# Antibody Fv variants against a NIPSNAP family protein

The target was a NIPSNAP family protein from Microbacteriaceae. Its site comprised a helical face, an exposed strand and the neighbouring loops.

Target sequence: MITIHLRYQIDPEQLDTFTEYGRRWIRLVNRLGGDHHGYFLPAEGDNDEAFALFSFPSLAAYEQYRRAAETDQECIDAYELVRGTGCIVRFERRFQTPLFGDAAVMGEPA

Starting Fv: VH: EVQLVESGGGLVQPGGSLRLSCAASGFFSAFNYAHWVRQAPGKGLEWVASIRSSGSGISYADSVKGRFTISADTSKNTAYLQMNSLRAEDTAVYYCARDGFDEFVIVVILGAFPYWGQGTLVTVSS VL: DIQMTQSPSSLSASVGDRVTITCRASQSIRYALAWYQQKPGKAPKLLIYSASNLYSGVPSRFSGSRSGTDFTLTISSLQPEDFATYYCQQDYDYIWTFGQGTKVEIK

Here is the predicted structure of the unmutated complex.
Amino acid sequence: MITIHLRYQIDPEQLDTFTEYGRRWIRLVNRLGGDHHGYFLPAEGDNDEAFALFSFPSLAAYEQYRRAAETDQECIDAYELVRGTGCIVRFERRFQTPLFGDAAVMGEPA
Amino acid sequence: EVQLVESGGGLVQPGGSLRLSCAASGFFSAFNYAHWVRQAPGKGLEWVASIRSSGSGISYADSVKGRFTISADTSKNTAYLQMNSLRAEDTAVYYCARDGFDEFVIVVILGAFPYWGQGTLVTVSS
Amino acid sequence: DIQMTQSPSSLSASVGDRVTITCRASQSIRYALAWYQQKPGKAPKLLIYSASNLYSGVPSRFSGSRSGTDFTLTISSLQPEDFATYYCQQDYDYIWTFGQGTKVEIK
Repeated sequence: MITIHLRYQIDPEQLDTFTEYGRRWIRLVNRLGGDHHGYFLPAEGDNDEAFALFSFPSLAAYEQYRRAAETDQECIDAYELVRGTGCIVRFERRFQTPLFGDAAVMGEPA
Repeated sequence: EVQLVESGGGLVQPGGSLRLSCAASGFFSAFNYAHWVRQAPGKGLEWVASIRSSGSGISYADSVKGRFTISADTSKNTAYLQMNSLRAEDTAVYYCARDGFDEFVIVVILGAFPYWGQGTLVTVSS
Repeated sequence: DIQMTQSPSSLSASVGDRVTITCRASQSIRYALAWYQQKPGKAPKLLIYSASNLYSGVPSRFSGSRSGTDFTLTISSLQPEDFATYYCQQDYDYIWTFGQGTKVEIK
């Protein structure tokens, strides 16, 4: 299991556009075989920072998702929502091993 | 290491045609844009045309619209600029550039050009 | 179309000087601005992207800032290798426009 952790710096005045971008990618990642854990938008503190997390069974599965997304019209449309707008100032992507609060972590009987 | 190599420049008469190529040695996402940027002798930089590696998302500067055609061949990781009806004012060094969109890098750069070729000279004169 | 007005067109400075170059957009481009350095006979090199983010490997003496439609490149202490021409570039709305350039020369 691999989790992709996205950290965004956004233009705060384009938060509505970024929110629509996030709504689309939640659906698209799930449709293309991932498990999207959500977008986390500014609330208190810095008004230009957002995060997203999604998972795939492996790096190989993530690679397959990326290849599919390159020719998928909905993925292309989602990217083009923000390209040329300055909405996403930069973003960082990291690949991490998740530790979720599942039955093993919580100590729950099977 | 990402490398961009332009070719196809040369001397041509006004009204003539040339085709420039930009071969990339690195892997780029289909969402990555390829750009042509030119610089006339002693002058500044001028954006000419852009295309996504997928072959869509085409745009042109007004000064070349209708005369130049940008295209991409994803299988060869190469972008092309077909220049027709060339004029003296098209004389320039033509650079190929690419943005930093790659899903495998930690920091993704949108809209700016971290990657540039060496340039190829196009001379339009009688 | 978005025009980028860069000033000054040239300046003379000494090693160690603080140098400031300004670029003004004709309309709002938000943070969609980059700065490049170009030496004679060479391709441009990216310095700053998204108005203020330093590109990998660029010295920390370079910085960028934004105030509305005014963008500033600052070199805090000019070095011998910084004598070059500097360009701003906007990428708003699928149009890429460069400023006319600023030549930084040895005084």

All structures were modelled, and every statement about binding is a prediction drawn from them, not a measurement. Residues are numbered sequentially along each chain, not by an antibody scheme. Binder residues carry VH or VL, and all others belong to the target.

## The VH loops along the strand and helices

The first variant changed VH isoleucine 106 to threonine and VL aspartate 91 to serine, and it scored below the starting design, which remained the incumbent. VH Ile106 had paired its backbone with Arg93 and rested against Arg94, whereas VL Asp91 had only grazed Gly84. The variant could not be placed reliably on the target, so neither change could be singled out.

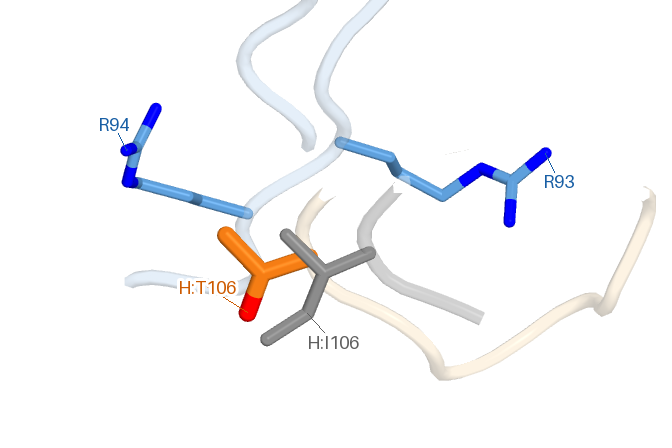
VH isoleucine 106 to threonine beside Arg93 and Arg94, with the old side chain gray, the new one orange and target residues blue. In every panel, a dashed line is a polar contact in that particular model; the discussion ignores those that don't recur across predictions.

With VH arginine 52 to tyrosine and VH aspartate 102 to arginine, predicted affinity fell. VH Arg52 had formed a salt bridge with Glu80, and the backbone of VH Asp102 had hydrogen-bonded to Arg93. Losing the charge pair and adding a positive charge near a target arginine were both plausible costs, although no dependable model confirmed either.

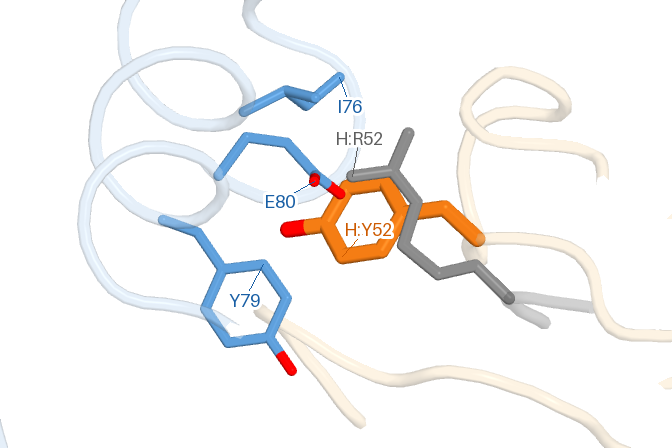
VH arginine 52 to tyrosine, with Ile76, Tyr79 and Glu80.

A variant combining VH alanine 30 to leucine, VH glutamate 103 to glycine and VH phenylalanine 104 to tryptophan scored above the incumbent and replaced it. VH Leu30 kept the contact with Glu70. VH Gly103 gave up packing against Arg66, but its backbone now bonded to Tyr62 as well as Arg93. VH Trp104 retained Glu63 and also reached Tyr62 and Phe95. The larger ring may have suited this aromatic patch, though its contribution was not isolated.

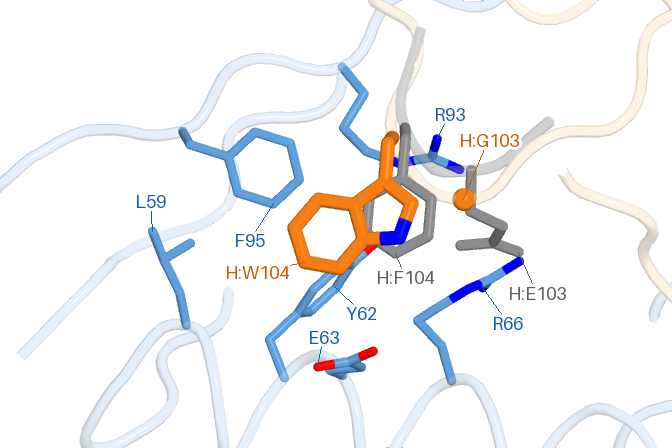
VH glutamate 103 to glycine and VH phenylalanine 104 to tryptophan, among Tyr62, Glu63, Arg66, Arg93 and Phe95.

## The stretch from Glu80 to Phe91

Changing VH leucine 30 to isoleucine, VH arginine 52 to isoleucine, VH leucine 110 to lysine and VL tyrosine 94 to asparagine made predicted affinity fall sharply. In the incumbent, VH Arg52 had paired with Glu80, while VL Tyr94 had packed against and hydrogen-bonded to Glu80 and Arg83. VH Leu30 had met Glu70, and VH Leu110 had hardly reached Arg83. No trustworthy pose emerged, but removing these partners of Glu80 was a likely cost.

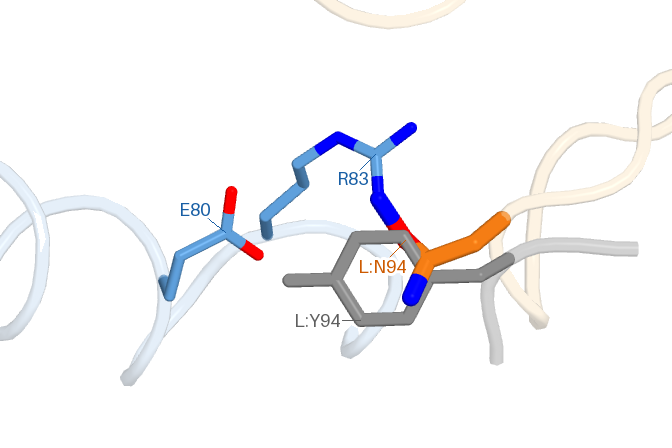
VL tyrosine 94 to asparagine, next to Glu80 and Arg83.

After VH valine 108 to isoleucine and VH glycine 111 to asparagine, predicted affinity rose, and both changes were carried forward. VH Ile108 preserved the backbone pairing and packing with Phe91, as might be expected of another strand-favouring, β-branched residue. VH Asn111 hydrogen-bonded to the backbone of Ile88, where glycine had made no lasting contact. Either the added bond or the extra nonpolar bulk could have helped.

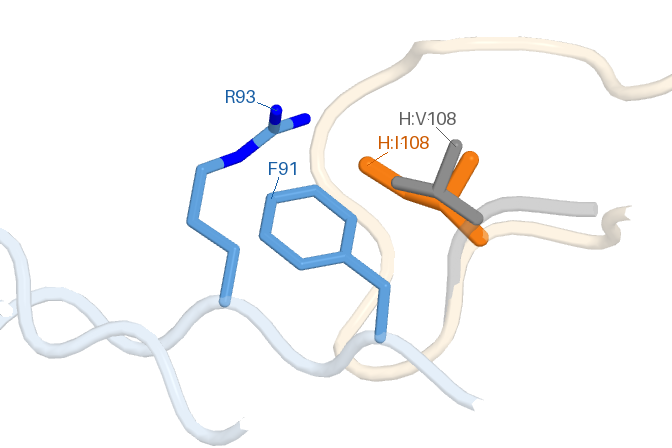
VH valine 108 to isoleucine, with Phe91 and Arg93.

## The helical face and the acidic loop

The next variant carried VH phenylalanine 27 to threonine, VH phenylalanine 31 to tyrosine, VH aspartate 99 to glutamate and VL arginine 30 to lysine, and it scored far below the incumbent. VH Phe27 had leaned on Arg66, and VH Phe31 had nestled among Ala69, Glu70, Cys75, Ile76 and Tyr79. Salt bridges had linked VH Asp99 to Arg83, and VL Arg30 to Asp11 and Glu13. The new arrangement was uncertain, but conserving the charges was evidently not enough.

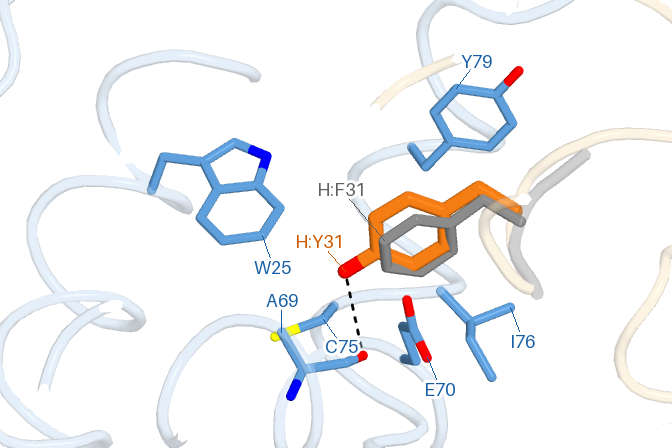
VH phenylalanine 31 to tyrosine, surrounded by Trp25, Ala69, Glu70, Cys75, Ile76 and Tyr79.

Pairing VH isoleucine 108 to tryptophan with VL arginine 30 to tyrosine brought a steep fall in predicted affinity. Tyrosine could not replace the salt bridges to Asp11 and Glu13, and tryptophan may have crowded the backbone pairing at Phe91. Without a credible model of the complex, both explanations remained inferences.

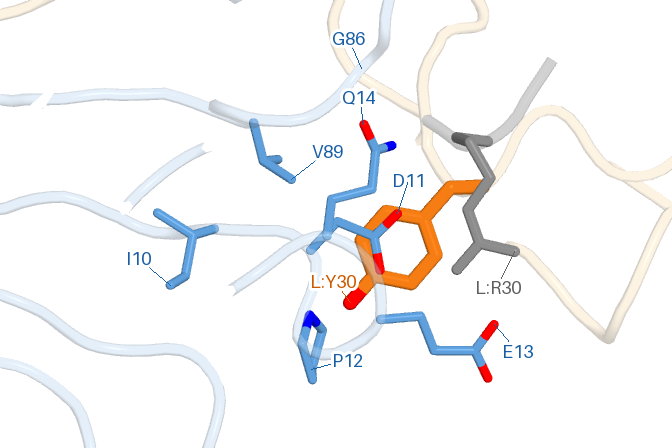
VL arginine 30 to tyrosine, near Asp11, Pro12, Glu13 and Gln14.

A variant with VH serine 29 to lysine, VH phenylalanine 31 to tyrosine, VL asparagine 53 to tryptophan and VL aspartate 93 to threonine scored far below the incumbent. VH Ser29 had only brushed Glu70, VL Asn53 had engaged Val89 and Arg90, and VL Asp93 had paired its backbone with Gly84. The new contacts could not be established. Both variants containing VH Tyr31 fared badly, suggesting that its largely nonpolar pocket disfavoured a hydroxyl, although other changes accompanied it each time.

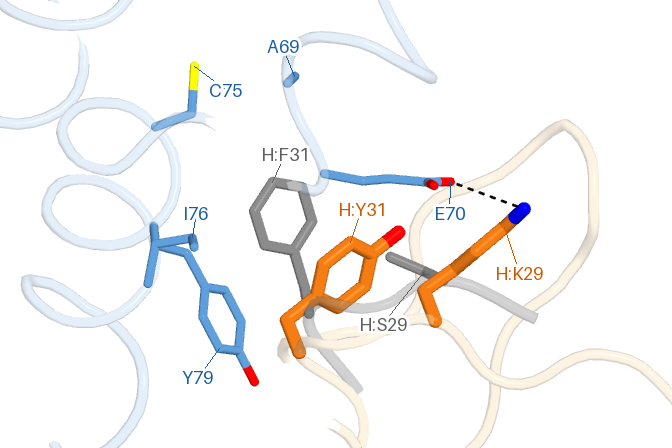
VH phenylalanine 31 to tyrosine and VH serine 29 to lysine, with Ala69, Glu70, Cys75, Ile76 and Tyr79.

When VH phenylalanine 27 to tyrosine, VH tryptophan 104 to leucine, VH valine 107 to isoleucine and VL arginine 30 to asparagine were combined, predicted affinity fell markedly. VH Phe27 had contacted Arg66, and VH Val107 had lain against Arg90 and Glu92. No reliable pose was obtained. Likelier causes were the loss of the VH Trp104 ring, which had covered Leu59, Tyr62, Glu63 and Phe95, and of the VL Arg30 charge facing the acidic loop.

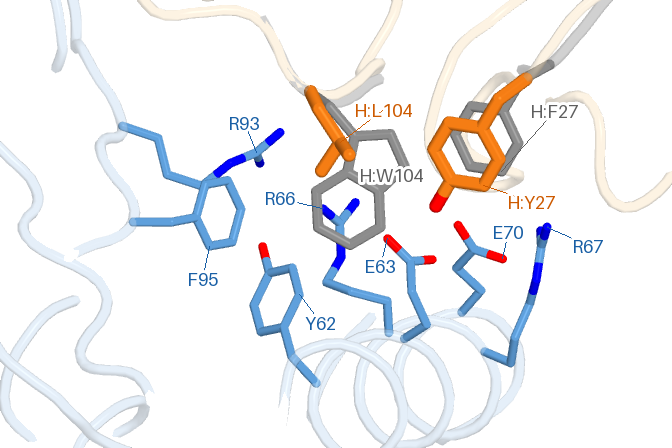
VH tryptophan 104 to leucine and VH phenylalanine 27 to tyrosine, with Tyr62, Glu63, Arg66, Arg67 and Phe95.

## Val89 and the preceding loop and helix

With VH glycine 57 to alanine, VH leucine 110 to valine and VL asparagine 53 to tyrosine, predicted affinity rose sharply, giving a new incumbent. VL Tyr53 traded a hydrogen bond to the Val89 backbone for one to Gln9, and lay against Val89 as well as Arg90. VH Val110 contacted Val89 where leucine had met Ile88. VH Ala57, like the glycine, made no persistent contact, while the unchanged VH Tyr33 gained packing against Glu80. Better burial of the nonpolar Val89 plausibly contributed.

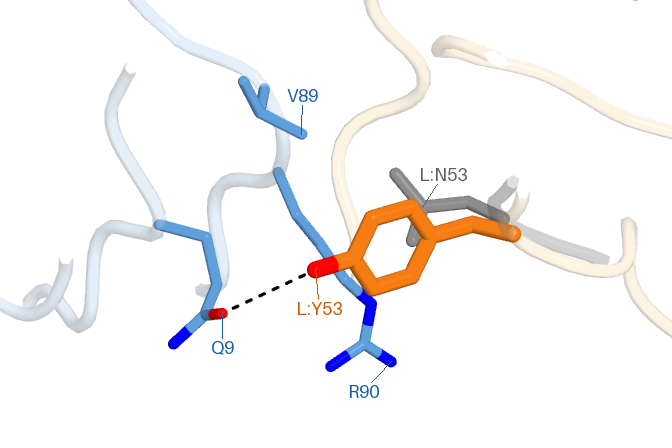
VL asparagine 53 to tyrosine, beside Gln9, Val89 and Arg90.

The variant bearing VH phenylalanine 31 to isoleucine, VL alanine 32 to valine and VL tyrosine 92 to asparagine scored far below the incumbent. VH Ile31 gained a backbone bond to Arg83 but kept only Tyr79 from the helical pocket. VL Asn92 lost the ring's packing against Gly84 and Thr85, and VL Val32 merely skimmed that loop. Elsewhere, new backbone bonds to Tyr62 and Arg93 came with lost packing at Val89 and Arg94. The smaller side chains probably left uncovered the surfaces that the rings had filled.

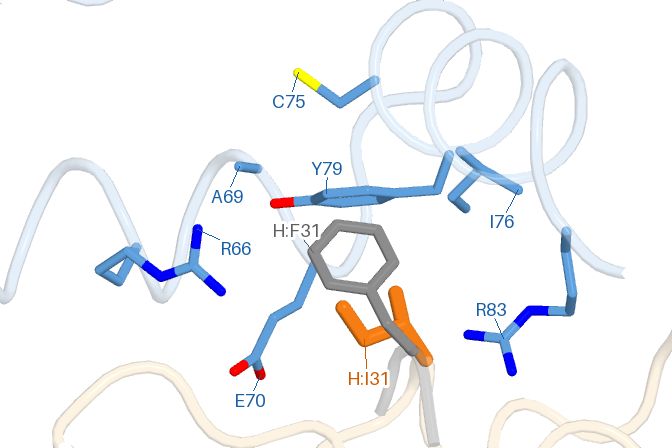
VH phenylalanine 31 to isoleucine, with Ala69, Glu70, Cys75, Ile76, Tyr79 and Arg83.

## The strand edge around Arg93

Changing VH valine 105 to glutamate, VH isoleucine 106 to tyrosine and VL aspartate 93 to serine left predicted affinity essentially level, and the incumbent stayed. VH Glu105 hardly touched Arg93, like the valine before it. VH Tyr106 and VL Ser93 kept their backbone bonds to Arg93 and Gly84 respectively, which may explain the tolerance for different side chains. VL Tyr53 lost its bond to Gln9 without evident net cost.

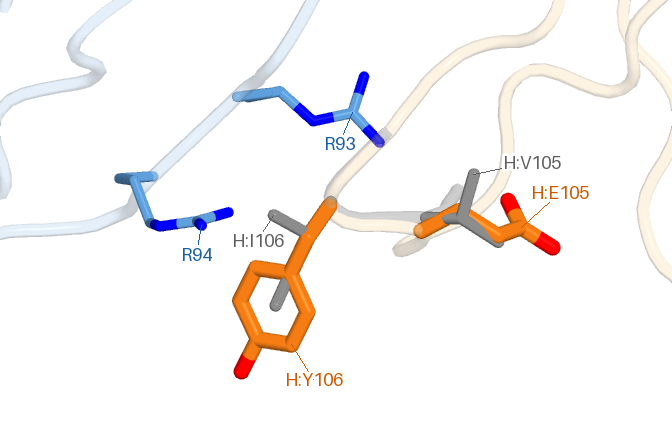
VH isoleucine 106 to tyrosine and VH valine 105 to glutamate, alongside Arg93 and Arg94.

With VH serine 29 to tryptophan, VH isoleucine 106 to tyrosine and VH valine 107 to histidine, predicted affinity fell steeply. VH Trp29 remained marginal to Glu70, and VH Tyr106, tolerated previously, added a hydrogen bond to Arg94. VH His107 bonded to Arg90 and Glu92 but lost valine's packing against Arg90, while packing against Glu80 passed from VH Tyr33 to VH Arg52. These contacts did not readily explain so large a fall.

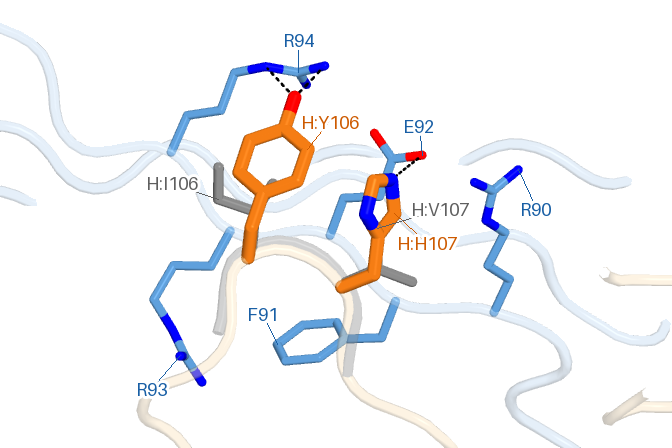
VH isoleucine 106 to tyrosine and VH valine 107 to histidine, along the strand from Arg90 to Arg94.

A variant with VH aspartate 102 to glycine, VH valine 105 to glycine, VH isoleucine 106 to threonine and VL tyrosine 53 to phenylalanine scored above the incumbent and succeeded it. VH Gly102 exchanged salt bridges with Arg66 and Arg93 for a backbone bond to Arg66, and VH Gly105 stayed peripheral. VH Thr106 preserved the contacts with Arg93 and Arg94, which cast suspicion on VL Ser91 in the first variant. VL Phe53 packed against Gln9 instead of bonding to it, and still covered Val89 and Arg90. The contacts offered no clear reason for the gain, though the glycines may have eased the loop's turn.

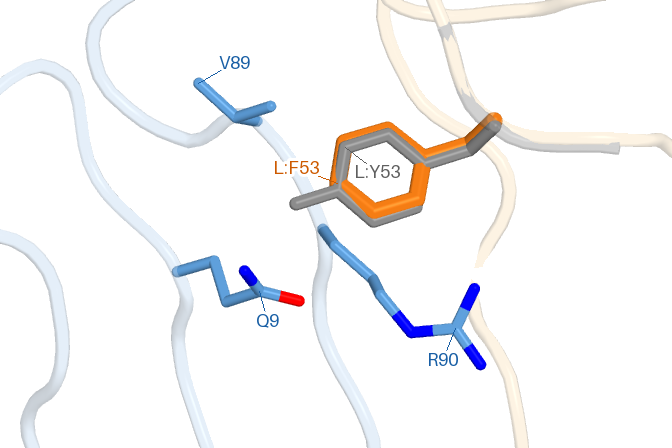
VL tyrosine 53 to phenylalanine, against Gln9, Val89 and Arg90.

## The whole interface

This last variant was the best overall, with predicted affinity far above that of the starting design.

Final Fv: VH: EVQLVESGGGLVQPGGSLRLSCAASGFFSLFNYAHWVRQAPGKGLEWVASIRSSGSAISYADSVKGRFTISADTSKNTAYLQMNSLRAEDTAVYYCARDGFGGWGTVIIVNAFPYWGQGTLVTVSS VL: DIQMTQSPSSLSASVGDRVTITCRASQSIRYALAWYQQKPGKAPKLLIYSASFLYSGVPSRFSGSRSGTDFTLTISSLQPEDFATYYCQQDYDYIWTFGQGTKVEIK

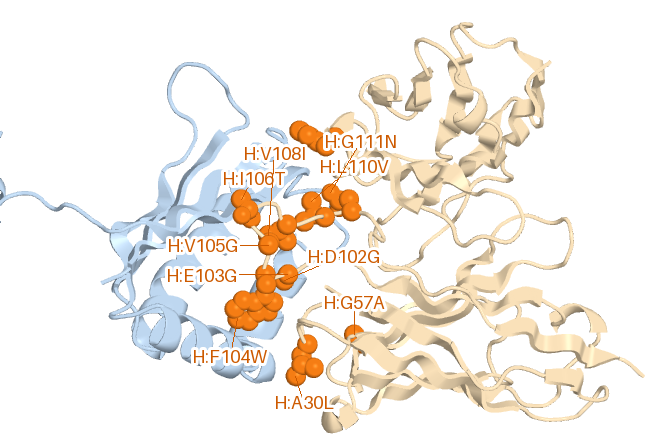
The final complex, with the target pale blue, the binder pale orange and side chains that differ from the start as orange spheres.

Because changes always came in groups, preferences at single positions remained inferences. The predictions favoured a VH loop that paired its backbone with Phe91 and Arg93, using β-branched residues at VH 106 to 108, with glycines nearby and VH Val110 and VH Asn111 beside Val89 and Ile88. They also favoured rings at the packing sites: VH Phe31 in the helical pocket, VH Trp104 near Glu63, phenylalanine or tyrosine at VL 53 over Val89, and VL Tyr92 and VL Tyr94 along Glu80 to Thr85. Complementary charges came from VH Arg52 at Glu80, VH Asp99 at Arg83, and VL Arg30 at Asp11 and Glu13.

VH 105 and VH 106 appeared to accept varied side chains. The predictions disfavoured variants that replaced VH Phe31, VH Arg52 or VL Arg30, shrank the rings at VH 104, VL 92 or VL 94, or placed histidine at VH 107 or tryptophan at VH 108.